Biochemist: The target is ribonuclease VapC from unclassified Chloroflexota: MSRVFVDTSALLALLDRADPRHEPARAAFETLADSELMTHGYVVAETIAVTRRRLGVEGVITLLDDILPVIDVAPVEPAMHVKAQALYRESLSSGTSFVDRVSLAVIERDGITSALALDPDLAGPGLTLLPPP

The starting nanobody, numbered sequentially along its chain, is: QVQLVESGGGSVQPGESLRLSCQASGRLLRGLSMAWYRQAPGKQRELVARIISFDRTFYGDSAWGRFTISRDNTRNTVYLQMTSLNVEDTAVYYCNGRNIFRFLDGERADYWGRGTQVTVSS

Structure prediction before any mutation:
Amino acid sequence: MSRVFVDTSALLALLDRADPRHEPARAAFETLADSELMTHGYVVAETIAVTRRRLGVEGVITLLDDILPVIDVAPVEPAMHVKAQALYRESLSSGTSFVDRVSLAVIERDGITSALALDPDLAGPGLTLLPPP
Amino acid sequence: QVQLVESGGGSVQPGESLRLSCQASGRLLRGLSMAWYRQAPGKQRELVARIISFDRTFYGDSAWGRFTISRDNTRNTVYLQMTSLNVEDTAVYYCNGRNIFRFLDGERADYWGRGTQVTVSS
Repeated sequence: MSRVFVDTSALLALLDRADPRHEPARAAFETLADSELMTHGYVVAETIAVTRRRLGVEGVITLLDDILPVIDVAPVEPAMHVKAQALYRESLSSGTSFVDRVSLAVIERDGITSALALDPDLAGPGLTLLPPP
Repeated sequence: QVQLVESGGGSVQPGESLRLSCQASGRLLRGLSMAWYRQAPGKQRELVARIISFDRTFYGDSAWGRFTISRDNTRNTVYLQMTSLNVEDTAVYYCNGRNIFRFLDGERADYWGRGTQVTVSS
């Protein structure tokens, strides 16, 4: 049984029917419907904020009531935050966001090999992105 | 084609315990948010307990401290263990399931069982 990390980019594409990547995201989620989906609290906070701006209250209700209840949201522990912050500080020119640094740390900690993500900054050895780029 | 079938209801006296079961078929429980609701005569249906991914649980006010929701993914079954029952717990108890995609289909509603009666009386 493998766990699948869920990124902000995939959640936003799923929620927003007008996103040109909506259908690939929907298909990827359908393929993984019986998989153990997980994420972390910073992704949740980011997704709520962006969803509220792009889709309004109705989008946030959908996220909170329909999507998040089937995703395991792990807390970001202090040690994880400190590690991600140090990595972010070391690579400010890269464009990889702080949330992505936390995501990469969670993926490494939990030995995750698949992610629902449309963000190429999460791509790397040993991690398969769904949908494929 | 998800089907939810409740069992374990019955008549008990105040203070006794009862365990409800909900067997799912057609889909694995791990991909669903599962809950127990209840409806007493003349009242609105209310949430009793919900269990989501990785067995995180939430309880309605009437159930807190007395009821426990759990699941067994190998048997595809969700349980509601009820203790310290009182007359006000008399209701039909419904198993409920939600998947991530119900909002995409527009017409798709939650999955509901037919309910099981719990009666608490002296």

Structural biologist: All the structures and outcomes we discuss are computed predictions, not measurements.

Biochemist: What does F54→N do in the binder's CDR2?

Structural biologist: It ranks lower than the starting design, which remains our template. F54 lies against target R3 and D72, and the smaller, polar asparagine may not replace that broad contact. The variant has no reliable pose, so this is an inference.

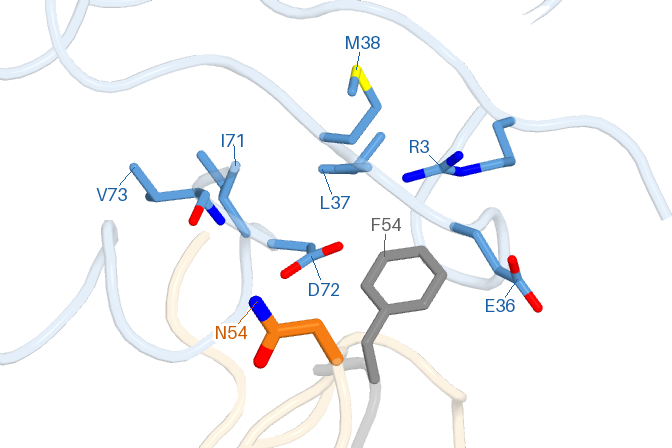
F54→N overlaid on the earlier pose near target R3 and D72, with the old side chain gray, the new one orange and target residues blue. Throughout, dashed lines are the polar contacts of just the one model drawn; the discussion ignores those that don't recur across predictions.

Biochemist: How about S53→I, F54→Y and R56→A in CDR2, with F103→Y in CDR3?

Structural biologist: That ranks lower. In the template, S53 hydrogen-bonds to the backbone of target V70, R56 grazes target D72 and V73, and F103 sits against target L14, T62, D66 and I67. Both rings gain a hydroxyl, while serine loses one and arginine loses its charge. Without a dependable pose, I can't single out a cause.

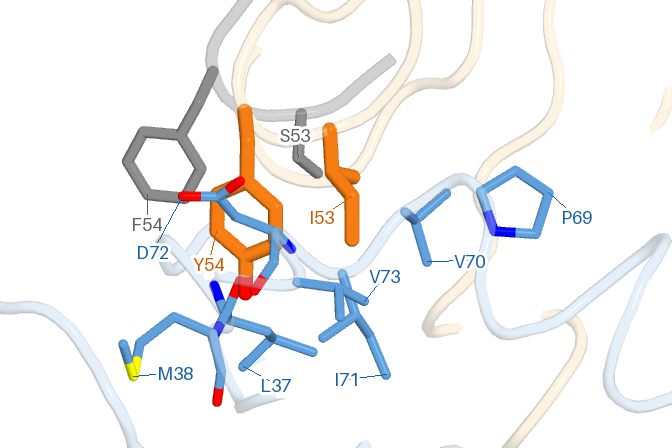
F54→Y and S53→I overlaid on the earlier pose near target V70, I71 and D72.

Biochemist: And R30→K in CDR1?

Structural biologist: The lysine variant ranks lower. Binder R30 touches target M1 and D34 and forms a salt bridge with target E36. Lysine keeps the charge, so arginine's reach or flat, hydrogen-bonding tip may matter, though the new contacts are uncertain.

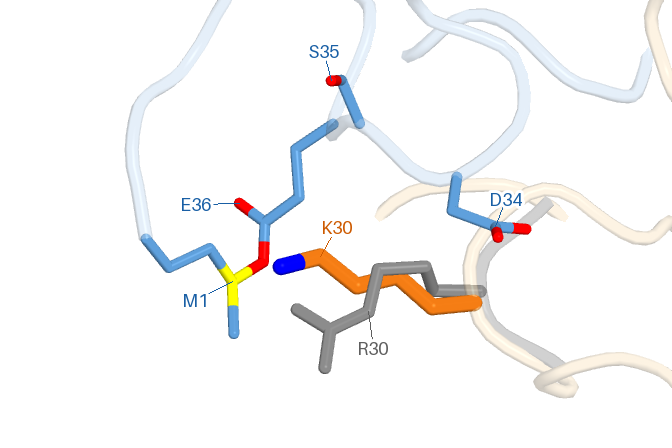
R30→K overlaid on the earlier pose near target M1, D34 and E36.

Biochemist: What happens with I100→L in CDR3?

Structural biologist: It ranks lower. I100 fits against a hydrophobic patch of target F29, I67 and V70. Leucine is similarly greasy but branches farther from the backbone, which may suit this arrangement less well. No convincing pose emerges to confirm that.

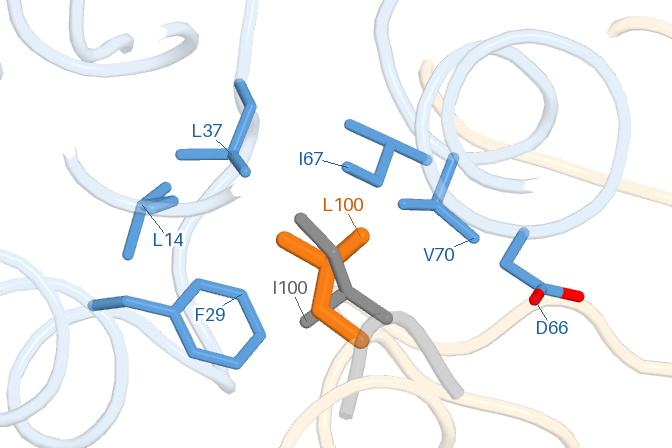
I100→L beside target F29, I67 and V70.

Biochemist: What about F103→G in the same loop?

Structural biologist: Glycine ranks lower too. It removes the ring resting on target L14, T62, D66 and I67, and could loosen the backbone that hydrogen-bonds to target R17. Either might contribute, but the variant can't be placed with confidence.

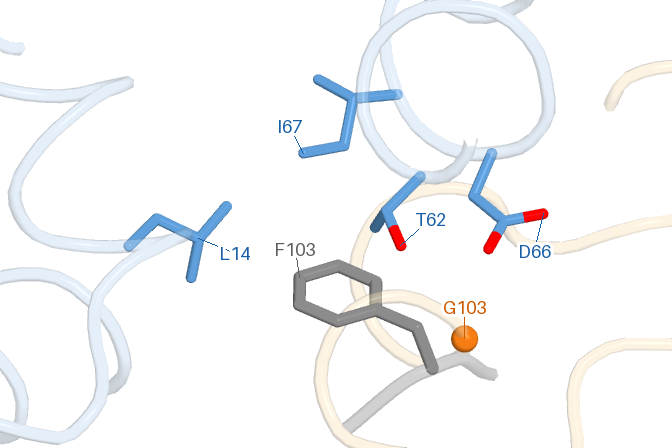
F103→G overlaid on the earlier pose near target L14, T62, D66 and I67.

Biochemist: Suppose R30→Q, F54→I, F101→H and L104→K come together, across all three CDRs?

Structural biologist: The combination ranks lower, with no clear pose. Glutamine can't keep the salt bridge to target E36, and isoleucine removes the ring beside target R3. Histidine is more polar than the F101 lying on target F29 and E30, and lysine brings positive charge where L104 meets target R26. Any of these could hurt.

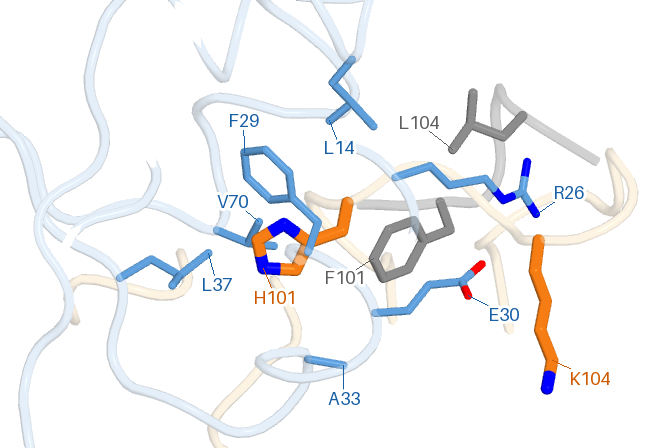
F101→H and L104→K overlaid on the earlier pose near target R26, F29 and E30.

Biochemist: And L32→I, I52→V, R56→M and L104→V?

Structural biologist: This set also ranks lower. In the template, CDR1's L32 brushes target V70, CDR2's I52 rests on target P69, and L104 leans on target R26. The valines shorten contacting side chains, and methionine removes a charge near target D72. The pose is too uncertain to say which matters.

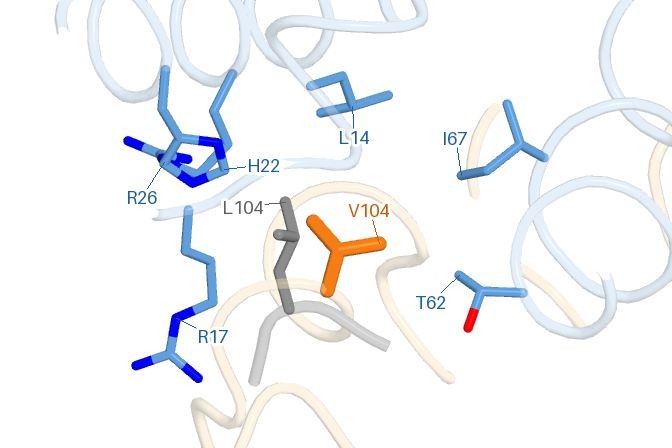
L104→V near target L14, R17 and R26.

Biochemist: What of L28→F and L29→I in CDR1, with I52→V and D55→G in CDR2?

Structural biologist: They rank lower, so the starting design is still the template. Binder L28 touches target D34 and binder I52 touches target P69, whereas L29 and D55 have no lasting contact with the target. Altered packing or loop shape is possible, but there is no trustworthy pose to explain the result.

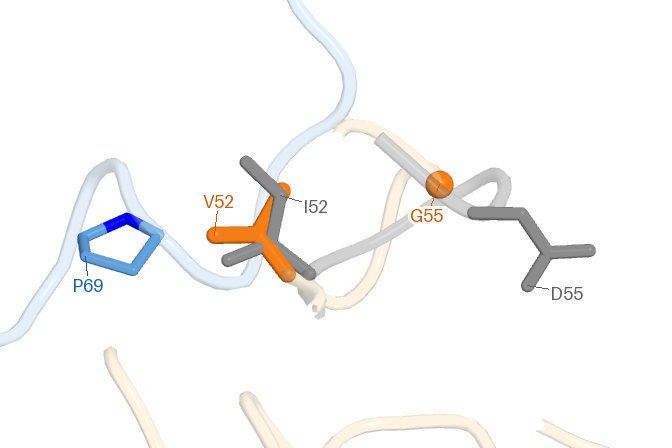
I52→V and D55→G overlaid on the earlier pose near target P69.

Biochemist: How do I52→V, F54→N, I100→L and F103→V fare together?

Structural biologist: They rank higher, and this variant becomes the template. The binder shifts on the target. V52 meets target V70 as well as P69, and N54 trades the ring's packing for a hydrogen bond to the V70 backbone. L100 keeps target F29 but exchanges I67 and V70 for D66, while V103 only skims target T62 and D66.

Elsewhere, binder R56 hydrogen-bonds to the backbone of target P69, binder F58 settles on that proline, and binder R98 reaches target D66. Binder L28 leaves target D34, S53 leaves target I71, and the backbone bonds to target R17 go. F54→N and I100→L each ranked lower alone, so their effects seem to depend on their neighbours. Smaller side chains may permit the new seating, but no single change earns the credit.

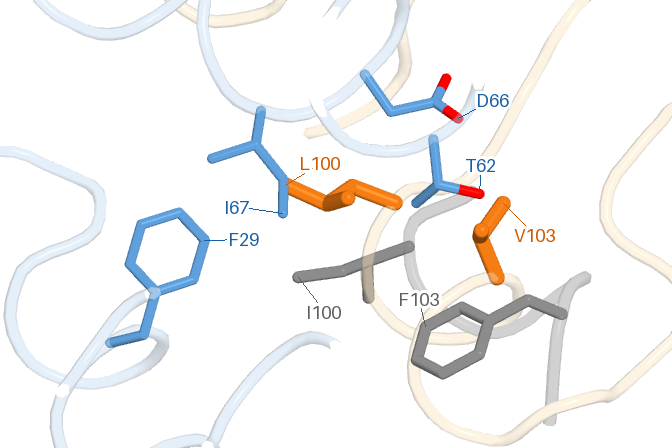
I100→L and F103→V near target F29, T62, D66 and I67, with the old binder overlaid on the new pose.

Biochemist: On that template, what does F101→M do in CDR3?

Structural biologist: It ranks higher and is carried forward. Methionine touches the same target residues as the ring did, R26, F29 and E30, and binder L104 gains a backbone hydrogen bond to target H22. A flexible hydrophobic chain may follow this helix surface more easily and let the loop settle.

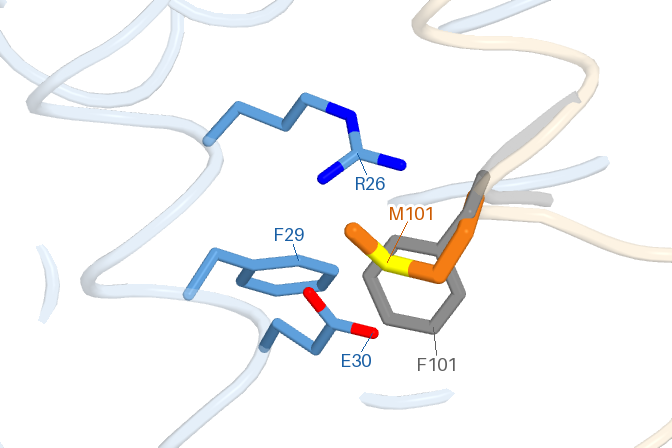
F101→M beside target R26, F29 and E30.

Biochemist: What about F58→E in CDR2, with M101→F?

Structural biologist: The pair ranks far lower and has no reliable pose. It undoes the favorable methionine and puts a charge where F58 covers target P69. A proline ring suits an aromatic partner, so losing that contact plausibly adds to the drop.

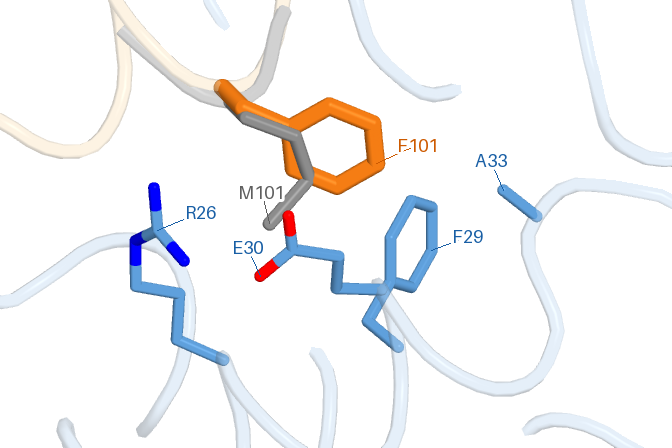
M101→F beside target R26, F29, E30 and A33.

Biochemist: And L100→I with L104→Y, both in CDR3?

Structural biologist: Far lower again. In the template, L100 contacts target F29 and D66, and L104 now lies against target L14 and F29. Different branching or a bulky phenol could disturb that hydrophobic fit, though the changes aren't separated and the variant's placement is unclear.

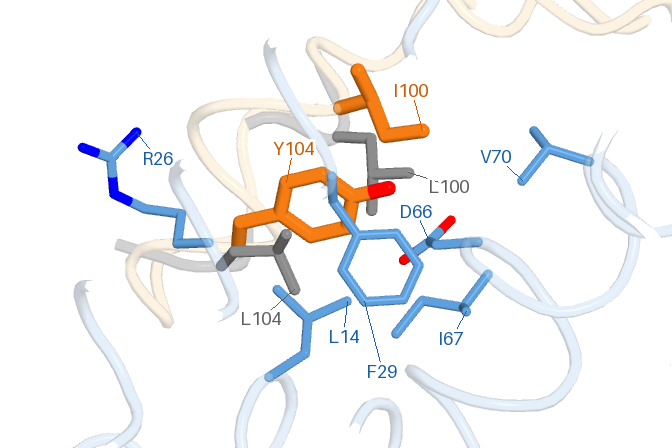
L104→Y and L100→I near target L14, F29 and D66.

Biochemist: How does S53→F do in CDR2?

Structural biologist: It ranks lower. Serine hardly reaches target V70, whereas phenylalanine presses on target F29, A33 and V70. Binder N54 and R56 also gain packing on V70, but R56 loses a hydrogen bond that the template makes to the backbone of target I71. The added hydrophobic contact may not repay that disturbance.

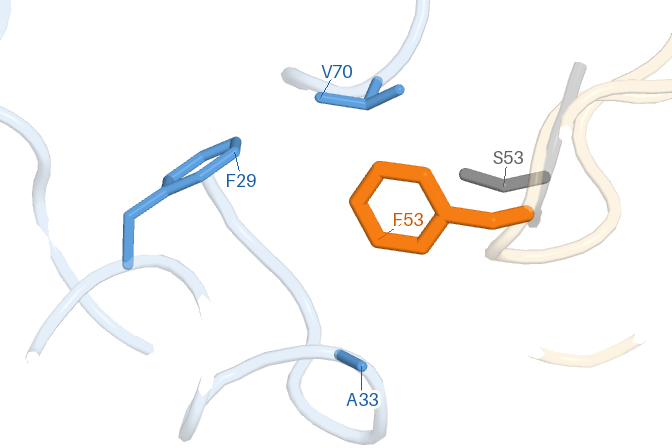
S53→F beside target F29, A33 and V70.

Biochemist: What happens with M101→K?

Structural biologist: Lysine ranks far lower. It is long and flexible like methionine, but brings a positive charge to a spot beside target F29 and R26. Partly burying that charge near an arginine is probably costly, even with target E30 close by. There is no dependable pose to check this against.

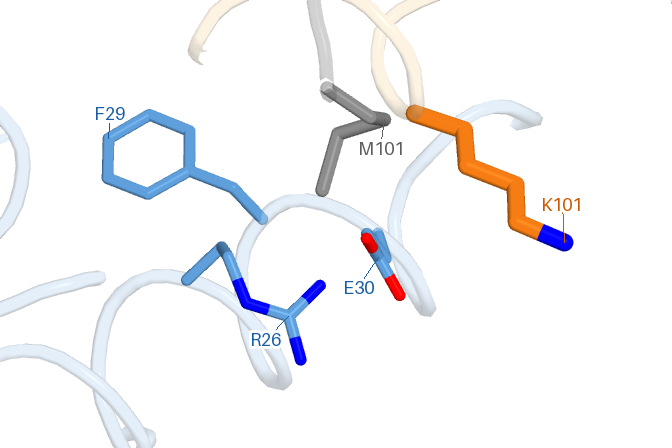
M101→K beside target R26, F29 and E30.

Biochemist: And R98→V with V103→I in CDR3?

Structural biologist: That variant ranks lower. The template's R98 forms a salt bridge with target D66, which V98 scarcely reaches. V103 by now rests on D66 too, while I103 only brushes target R17, T62 and D66. Binder R50, R56 and L100 gain contacts with target P69, D72 and I67 respectively, but N54 loses its bond to the target V70 backbone. The lost polar interactions may outweigh the new packing.

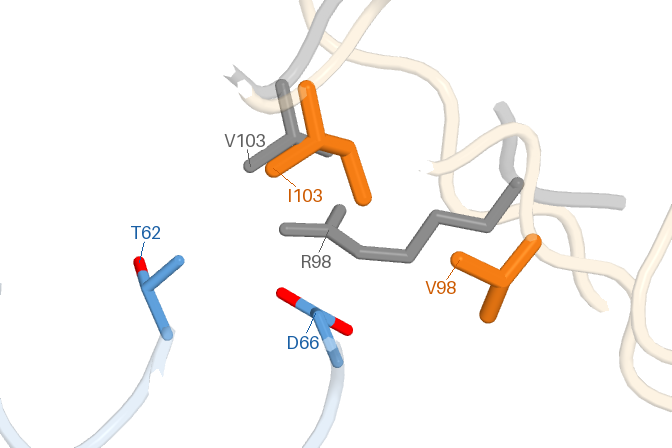
V103→I and R98→V near target T62 and D66.

Biochemist: What about S33→A in CDR1 with N99→D in CDR3?

Structural biologist: Together they rank higher, and both join the template. Neither position has a steady contact with the target before or after, so the contacts don't explain the gain. An effect on loop shape is only a guess.

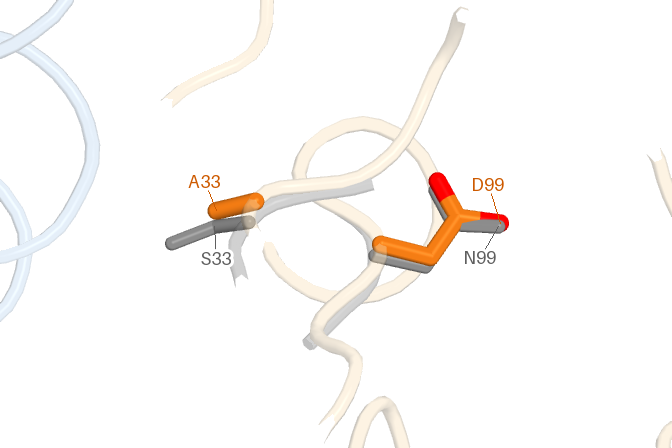
S33→A and N99→D, with no target residue close enough to be drawn.

Biochemist: How do N54→T and R98→N fare?

Structural biologist: They rank far lower. T54 loses the hydrogen bond to target V70 and merely grazes target S35, while N98 reduces the salt bridge with target D66 to a hydrogen bond. Binder R56 gains a salt bridge to target D72 and L104 reaches target I67, but target P69 loses both V52's packing and R56's hydrogen bond. Loosening the hold on the target's D66 to V70 stretch probably costs more than the new contacts return.

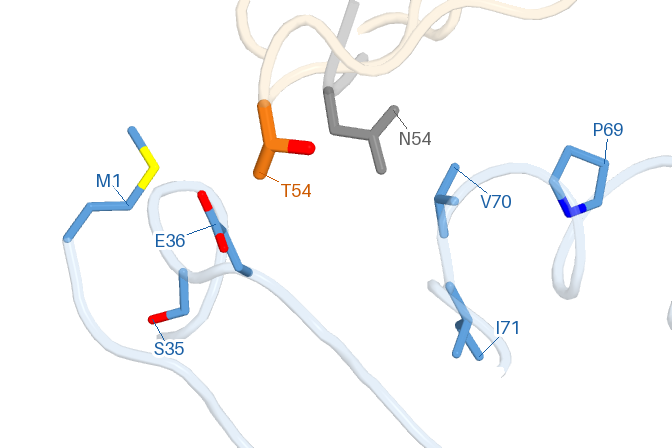
N54→T near target S35, P69 and V70.

Biochemist: Which design is best overall?

Structural biologist: The template carrying S33→A, I52→V, F54→N, N99→D, I100→L, F101→M and F103→V. It ranks far higher than the start, and its interface is predicted with moderate confidence. Its sequence is: QVQLVESGGGSVQPGESLRLSCQASGRLLRGLAMAWYRQAPGKQRELVARIVSNDRTFYGDSAWGRFTISRDNTRNTVYLQMTSLNVEDTAVYYCNGRDLMRVLDGERADYWGRGTQVTVSS

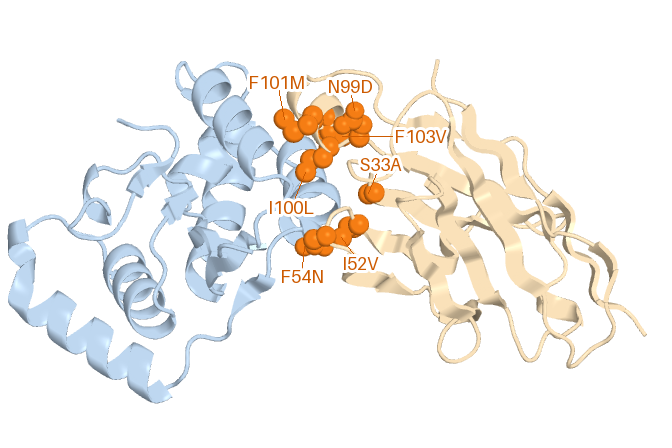
The whole final complex, with the target pale blue, the binder pale orange and side chains that differ from the start as orange spheres.

Biochemist: So what does this target want from a binder?

Structural biologist: The predictions favor nonaromatic hydrophobic side chains in CDR3, with L100, M101 and L104 gathered around target F29 and a small V103 beside target D66. Salt bridges flank them, from binder R98 to target D66 and binder D105 to target R26, while CDR1's R30 pairs with target D34. In CDR2, they favor V52 and an aromatic F58 on target P69, with N54 and R56 donating hydrogen bonds to the target backbone from P69 to I71.

They disfavor lysine at binder position 101, a bulky ring at 53, and combinations that remove R98's charge or F58's ring. Extra packing doesn't appear to compensate for lost backbone hydrogen bonds, and these preferences belong to this pose, since N54 and L100 rank lower when introduced singly into the starting design.